A Helical Minibinder Against a Bacteroidales DUF4783 Protein

Let us begin with a tyrosine, part oily ring and part hydrogen-bonding tip, on a strand of our target, a DUF4783 domain-containing protein from Bacteroidales. Our 70-residue minibinder lays two helices over this tyrosine and the neighbouring strands. Every structure and effect I describe is a model's prediction, plausible but never checked by measurement.

Here is the target: MYNFLKITCLLLPLLVCGRLSAQSQNPERLDVFTPISKYIVSGDAECLSAWFDENLDLSVIAQEGNASRNQAKRIIKAFFSSYTPRDFTITHTAEKANMKYALGNLSAGGENFTVTIFITTKGDGYKIQQFKIEKM

And here is the starting binder: DRLRRRFIIKALLKAYRSLARFLKRKAEEFEESDDPGDREEYRRFARDAREILEEFREFIRREEERFRRD

This is the structural model for those sequences.
Amino acid sequence: MYNFLKITCLLLPLLVCGRLSAQSQNPERLDVFTPISKYIVSGDAECLSAWFDENLDLSVIAQEGNASRNQAKRIIKAFFSSYTPRDFTITHTAEKANMKYALGNLSAGGENFTVTIFITTKGDGYKIQQFKIEKM
Amino acid sequence: DRLRRRFIIKALLKAYRSLARFLKRKAEEFEESDDPGDREEYRRFARDAREILEEFREFIRREEERFRRD
């Protein structure tokens, strides 16, 4: 059940994303940061957490530490409840082999945040290994 | 306007250092393993991590140059 939900969350955003890369007229390929961005701007901690590894390096407003996927989900859900997302824009990405990195700007709750997302390939999918939200 | 640019660069440098610390911790976890497969994975990880960090640093350099020209 859990694995099917994870696979569905990964595949479903790719299929239903109508704005695949707002900055591109010709999407070259599906990008893992597109569905992740959608979940961030919609405040969807459930679907976002499906991308988390079993344990990840989490930081939300200077509260740093290793967190389990479920603990990270709860912390992120609390953040989205306190700071309702309005806009999220990826400003930079980089990738090499099995690693992907993105930097983005989040507007939420009248505040601006920098979001850092680090992803690696693990098994047959992508997993977020570091997720950080820092106040600007 | 100049103050806003300083905040942006400061945030980017903080994110770079945080990513570098995280990648260092992950490399140490691989290094501590006695499994031969983990040693090969460590070498691959360390190479890829260096390249990602170099790309991030180059991005910051480009942003600094852009702000100086404005």
């Amino acid at each position: 059940m859990y694995n099917f939900l994870k696979i569905t969350c990964l595949l479903l955003p790719l299929l239903v994303c109508g704005r695949l890369s707002a900055q591109s007229q010709n999407p070259e390929r599906l990008d893992v940061f597109t569905p992740i961005s959608k979940y961030i701007v919609s405040g969807d901690a459930e679907c976002l957490s499906a991308w988390f590894d079993e344990n990840l390096d989490l930081s939300v407003i200077a509260q740093e530490g290793n967190a389990s996927r479920n603990q990270a989900k709860r912390i992120i859900k609390a953040f989205f409840s306190s700071y309702t997302p309005r806009d999220f824009t990826i400003t930079h990405t980089a990738e090499k082999a099995n690693m992907k990195y993105a930097l983005g700007n989040l507007s939420a709750g009248g505040e601006n945040f920098t979001v850092t997302i680090f992803i690696t390939t693990k098994g047959d999918g992508y997993k977020i290994q570091q997720f950080k939200i820092e106040k600007m | 306007d100049r103050l806003r640019r300083r905040f942006i660069i400061k945030a980017l440098l903080k994110a770079y250092r945080s990513l570098a610390r995280f990648l260092k911790r992950k490399a140490e976890e691989f290094e501590e393993s006695d499994d031969p497969g983990d040693r090969e994975e460590y070498r691959r990880f360390a190479r890829d991590a260096r390249e990602i960090l170099e790309e991030f640093r180059e991005f910051i350099r480009r942003e600094e140059e852009r702000f100086r020209r404005d």

Each candidate makes substitutions in the parent sequence, the best binder so far, and is compared with it.

As a result of L19Y, our first candidate, predicted affinity decreases. The binder's Leu19, in the first helix, rests on the target's Tyr101 and Phe118. With tyrosine the model finds no convincing docked arrangement, perhaps because a large ring with a polar tip fits poorly there. Leucine stays.

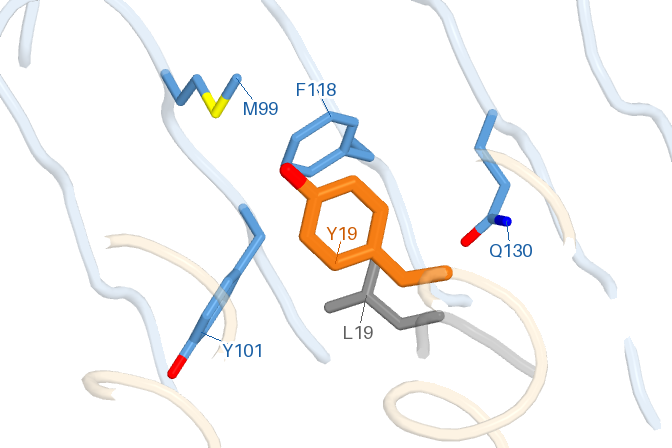
L19Y near the target's Tyr101 and Phe118, with the old side chain gray, the new one orange and target residues blue. The close-ups each come from a single predicted structure, whose polar contacts are dashed; the text follows the consensus of the predictions, so the two can differ.

I52L, when placed in the parent sequence, favorably shifts predicted binding. In the second helix, isoleucine lies against the target's Ala94, Glu95, Lys96 and Met99. Leucine trades Met99 for Tyr101, while the binder's Leu19 leaves that tyrosine and its Asp48 reaches the target's Ala97. Leucine branches farther from the backbone, which may suit both helix and surface. We carry it forward.

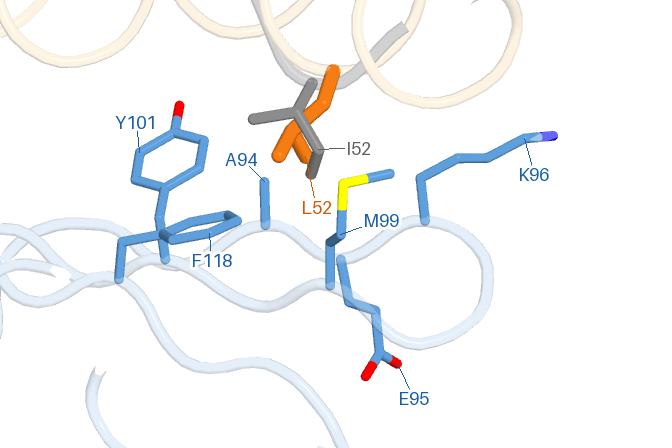
I52L beside the target's Ala94, Glu95, Lys96, Met99 and Tyr101.

A15G raises a flag for a large predicted affinity loss. The binder's Ala15 sets its methyl group on the target's Thr116, and with glycine no reliable complex emerges. Glycine probably costs both that contact and some helix stability, so we keep alanine.

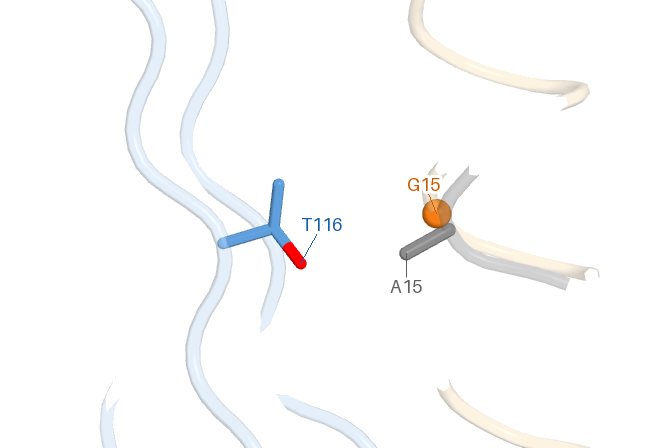
A15G beside the target's Thr116.

When L19F is introduced, the modelled complex is weaker. Phenylalanine keeps leucine's contact with the target's Phe118 and adds Tyr101, but the binder's Leu52 slips off the target's Lys96. The ring may nudge the neighbouring helix. The parent stands.

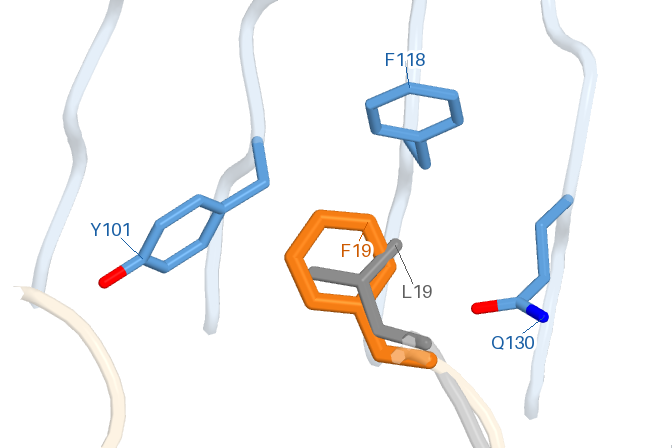
L19F near the target's Tyr101 and Phe118.

A15V with L23I appears, in the model, to impair binding. The parent's Ala15 and Leu23 meet the target's Thr116 and Phe118, respectively, whereas this candidate has no dependable placement. Both new side chains branch close to the backbone, which helices tend to dislike, but we cannot say which is responsible. Neither is kept.

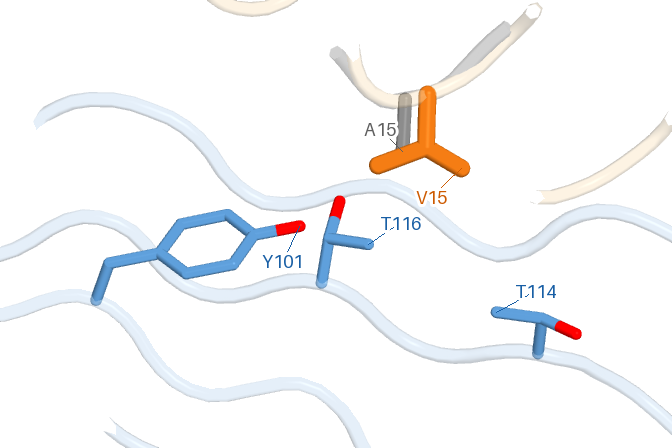
A15V near the target's Tyr101, Thr114 and Thr116.

As a result of F56Y, computed affinity falls sharply. The binder's Phe56, in the second helix, sits on the target's Tyr101 and Leu103. Add just a hydroxyl and the model no longer docks the binder with confidence. Presumably this greasy spot offers it neither room nor a partner. Phenylalanine remains.

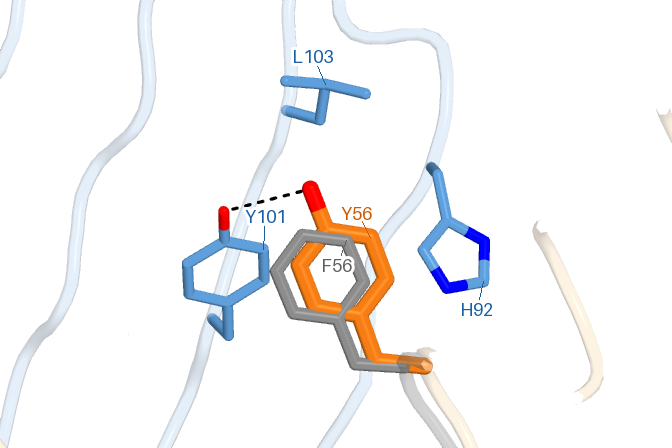
F56Y beside the target's His92, Tyr101 and Leu103.

K14R, placed in the parent sequence, leaves predicted binding about where it was. Arginine preserves lysine's salt bridge to the target's Glu134, though it loses the close packing there. Elsewhere, the binder's Leu19 regains the target's Tyr101 and its Ala49 leaves Met99. Either positive charge seems to serve, and the parent keeps lysine.

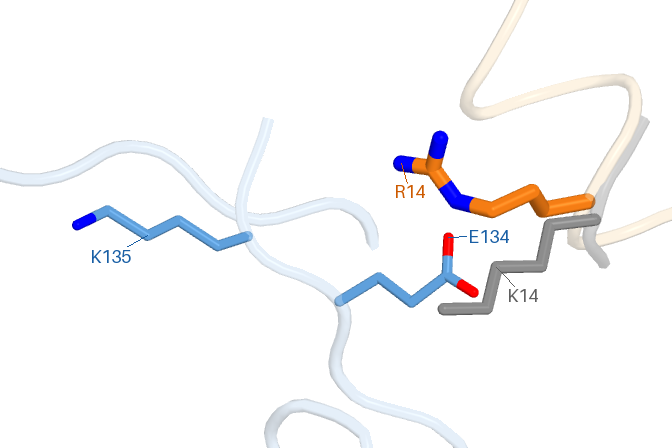
K14R near the target's Glu134 and Lys135.

For F7R, the flag is a predicted affinity gain. Early in the first helix, both side chains lean on the target's loop residue Met136. Again the binder's Leu19 picks up Tyr101 and its Ala49 leaves Met99, so these contacts hardly explain the gain. Perhaps arginine suits an edge position, packing with its stem while its charge faces water. It joins the parent.

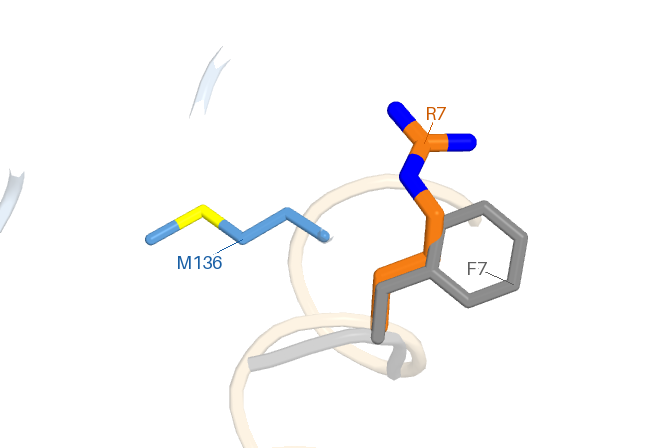
F7R beside the target's Met136.

When R4A, S11 in place of alanine (A11S) and E55D are introduced together, the predicted complex is tighter. Binder position 4 has no lasting target contact either way. Ala11 only grazes the target's Thr114, whereas Ser11 hydrogen-bonds to it. Asp55, like the longer glutamate, hydrogen-bonds to the target's His92 and Tyr101 and rests on Ala94. Meanwhile the binder's Ser18 loses its hydrogen bond to the target's Lys132. The new bond at Ser11 is a tempting explanation, but nothing isolates it. All three go forward.

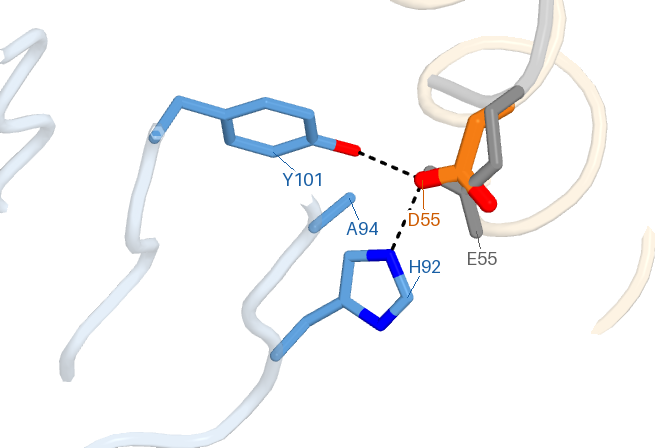
E55D beside the target's His92, Ala94 and Tyr101.

Together, K14E, E51N and L52N appear to impair modelled binding severely, leaving no trustworthy complex. The parent's Lys14 and Glu51 form salt bridges with the target's Glu134 and Lys96, and its Leu52 now nestles against Ala94, Glu95, Tyr101 and Phe118. We have reversed one charge, erased another and made an oily contact polar. Any of these could hurt, and we keep none.

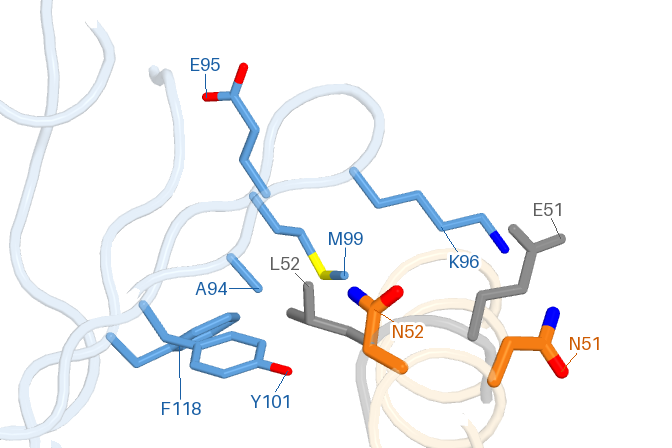
L52N and E51N near the target's Ala94, Glu95, Lys96 and Tyr101.

As a result of S18P, L23D and R62Q, predicted affinity drops steeply. In the parent, Ser18 hydrogen-bonds to the target's Gln130 and lies against Lys132, Leu23 covers Phe118, and Arg62 only brushes His92. The candidate finds no settled position. Proline likely disrupts the helix, and aspartate brings charge to an aromatic surface, though we cannot divide the blame. The parent is unchanged.

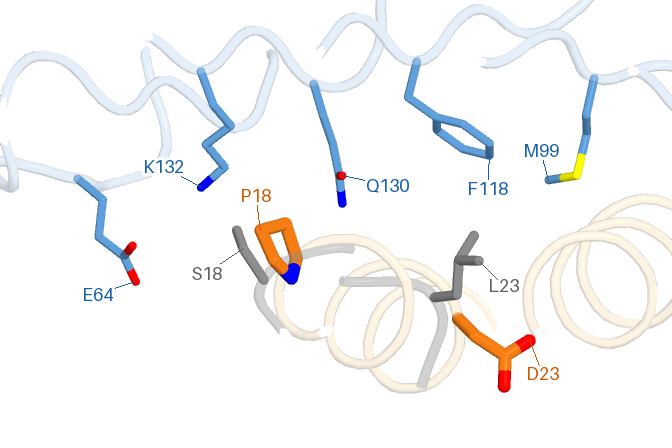
S18P and L23D near the target's Phe118, Gln130 and Lys132.

L19F, placed in the present parent sequence, leaves predicted binding essentially unchanged. As before, the ring adds the target's Tyr101 to leucine's Phe118 contact, and this time the binder's Lys14 also packs against the target's Glu134. The cost of a substitution seems to depend on its background. With nothing gained, leucine stays.

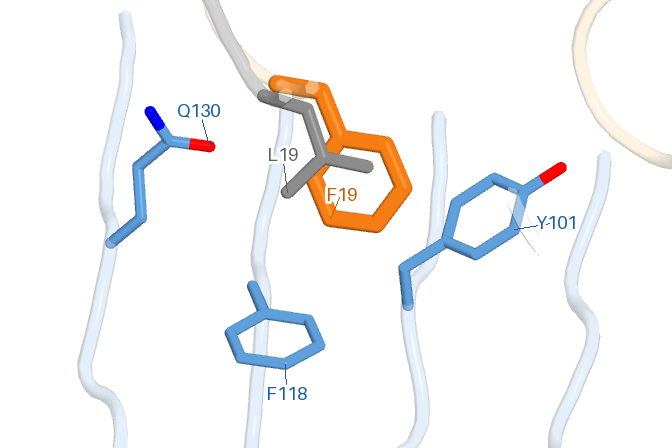
L19F near the target's Tyr101, Phe118 and Gln130.

S11E with F45E is flagged for a large predicted loss of affinity. The binder's Ser11 gives up its hydrogen bond to the target's Thr114, and the glutamate lands near the like-charged Glu134. Binder position 45 still touches the target's Met99, now joined by Ala49, but offers an acid in place of a ring. Repulsion and poorer nonpolar contact may both contribute, and both substitutions are dropped.

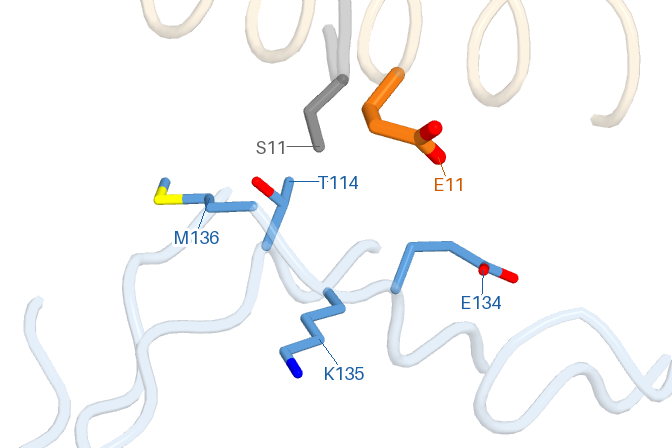
S11E near the target's Thr114, Glu134 and Met136.

When L19Q is introduced, the computed complex is much weaker. Glutamine still touches the target's Phe118, and the binder's Lys14 and Asp48 even add packing on the target's Glu134 and Met99. So touching is not enough. A polar amide probably pays dearly for leaving water at this oily site, and we retain leucine.

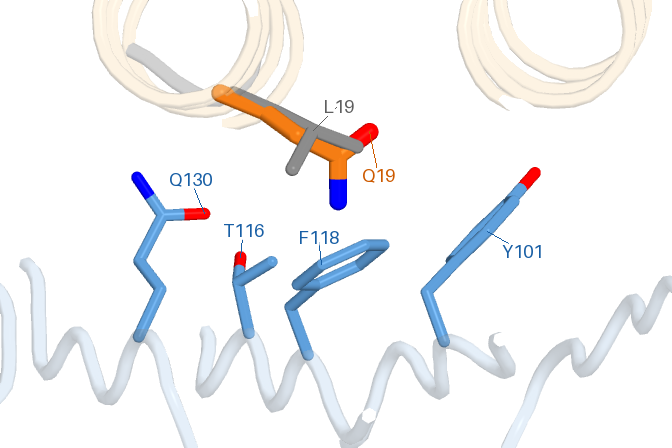
L19Q near the target's Tyr101, Thr116 and Phe118.

K14R with S18G appears to improve predicted binding. Arg14 keeps the salt bridge to the target's Glu134 and adds a hydrogen bond to the backbone of Lys135. Gly18 loses serine's side-chain contacts with the target's Gln130 and Lys132 but retains the backbone hydrogen bond to Gln130. The binder's Ser11 also reaches the target's Met136. Since K14R alone was neutral in an earlier parent, glycine may let the helix settle so that arginine reaches farther, but it is never tested alone. We adopt the pair.

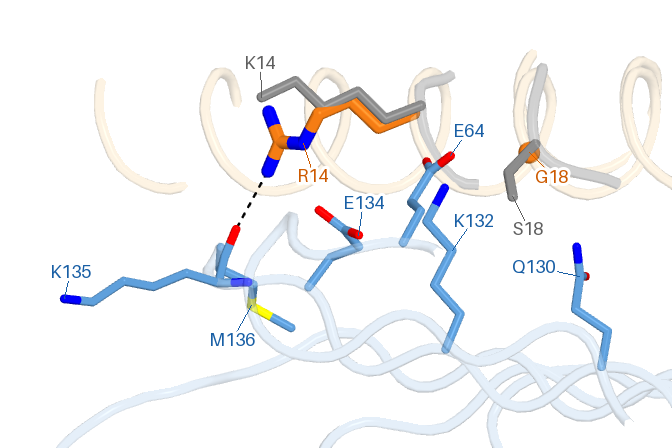
K14R and S18G near the target's Gln130, Lys132, Glu134 and Lys135.

As a result of E64V, predicted affinity holds about steady. Neither side chain at this position, late in the binder's second helix, makes lasting contact with the target, which likely explains the indifference. Glutamate stays.

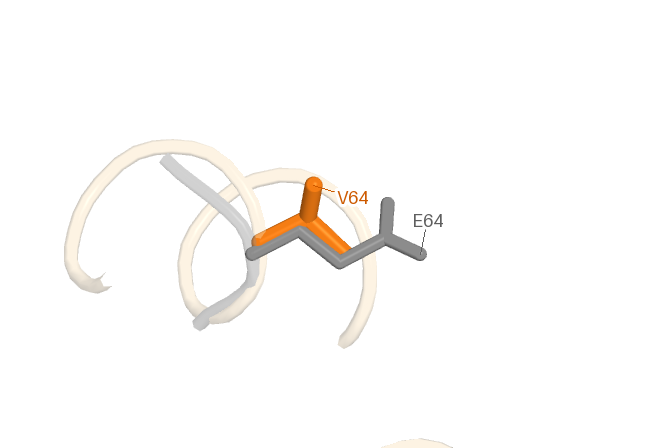
E64V, with no target residue close enough to be drawn.

That leaves our best design, carrying R4A, F7R, A11S, K14R, S18G, I52L and E55D. Its interface is modelled with confidence, and it is predicted to bind far better than the starting binder.

Its sequence is: DRLARRRIIKSLLRAYRGLARFLKRKAEEFEESDDPGDREEYRRFARDARELLEDFREFIRREEERFRRD

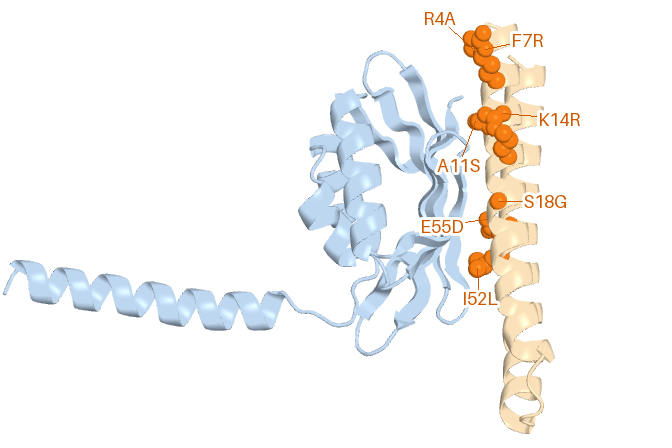
The final complex, with the target pale blue, the binder pale orange and side chains that differ from the start as orange spheres.

So what does this target want? The predictions favor a nonpolar centre over its Tyr101, Leu103 and Phe118, supplied by the binder's Leu19, Leu23, Leu52 and Phe56, with alanine at position 15 facing the target's Thr116. The binder's Phe22, Phe45 and Phe59 extend that surface, although none is varied alone.

Around the centre, they favor matched polar partners. The binder's Arg14, Arg25 and Glu51 pair with the target's Glu134, Asp57 and Lys96, respectively. Its Ser11 bonds to the target's Thr114, its Asp55 to His92 and Tyr101, and its Arg7 leans on Met136. Glycine is favored at binder position 18, at least alongside Arg14, but disfavored at 15.

Finally, the predictions argue against polar groups at binder positions 19 and 56, and show no benefit from a ring at 19. Less certainly, because these come in combinations, they warn against acids near the target's Glu134, polar residues at binder positions 23, 45 and 52, and proline in the first helix.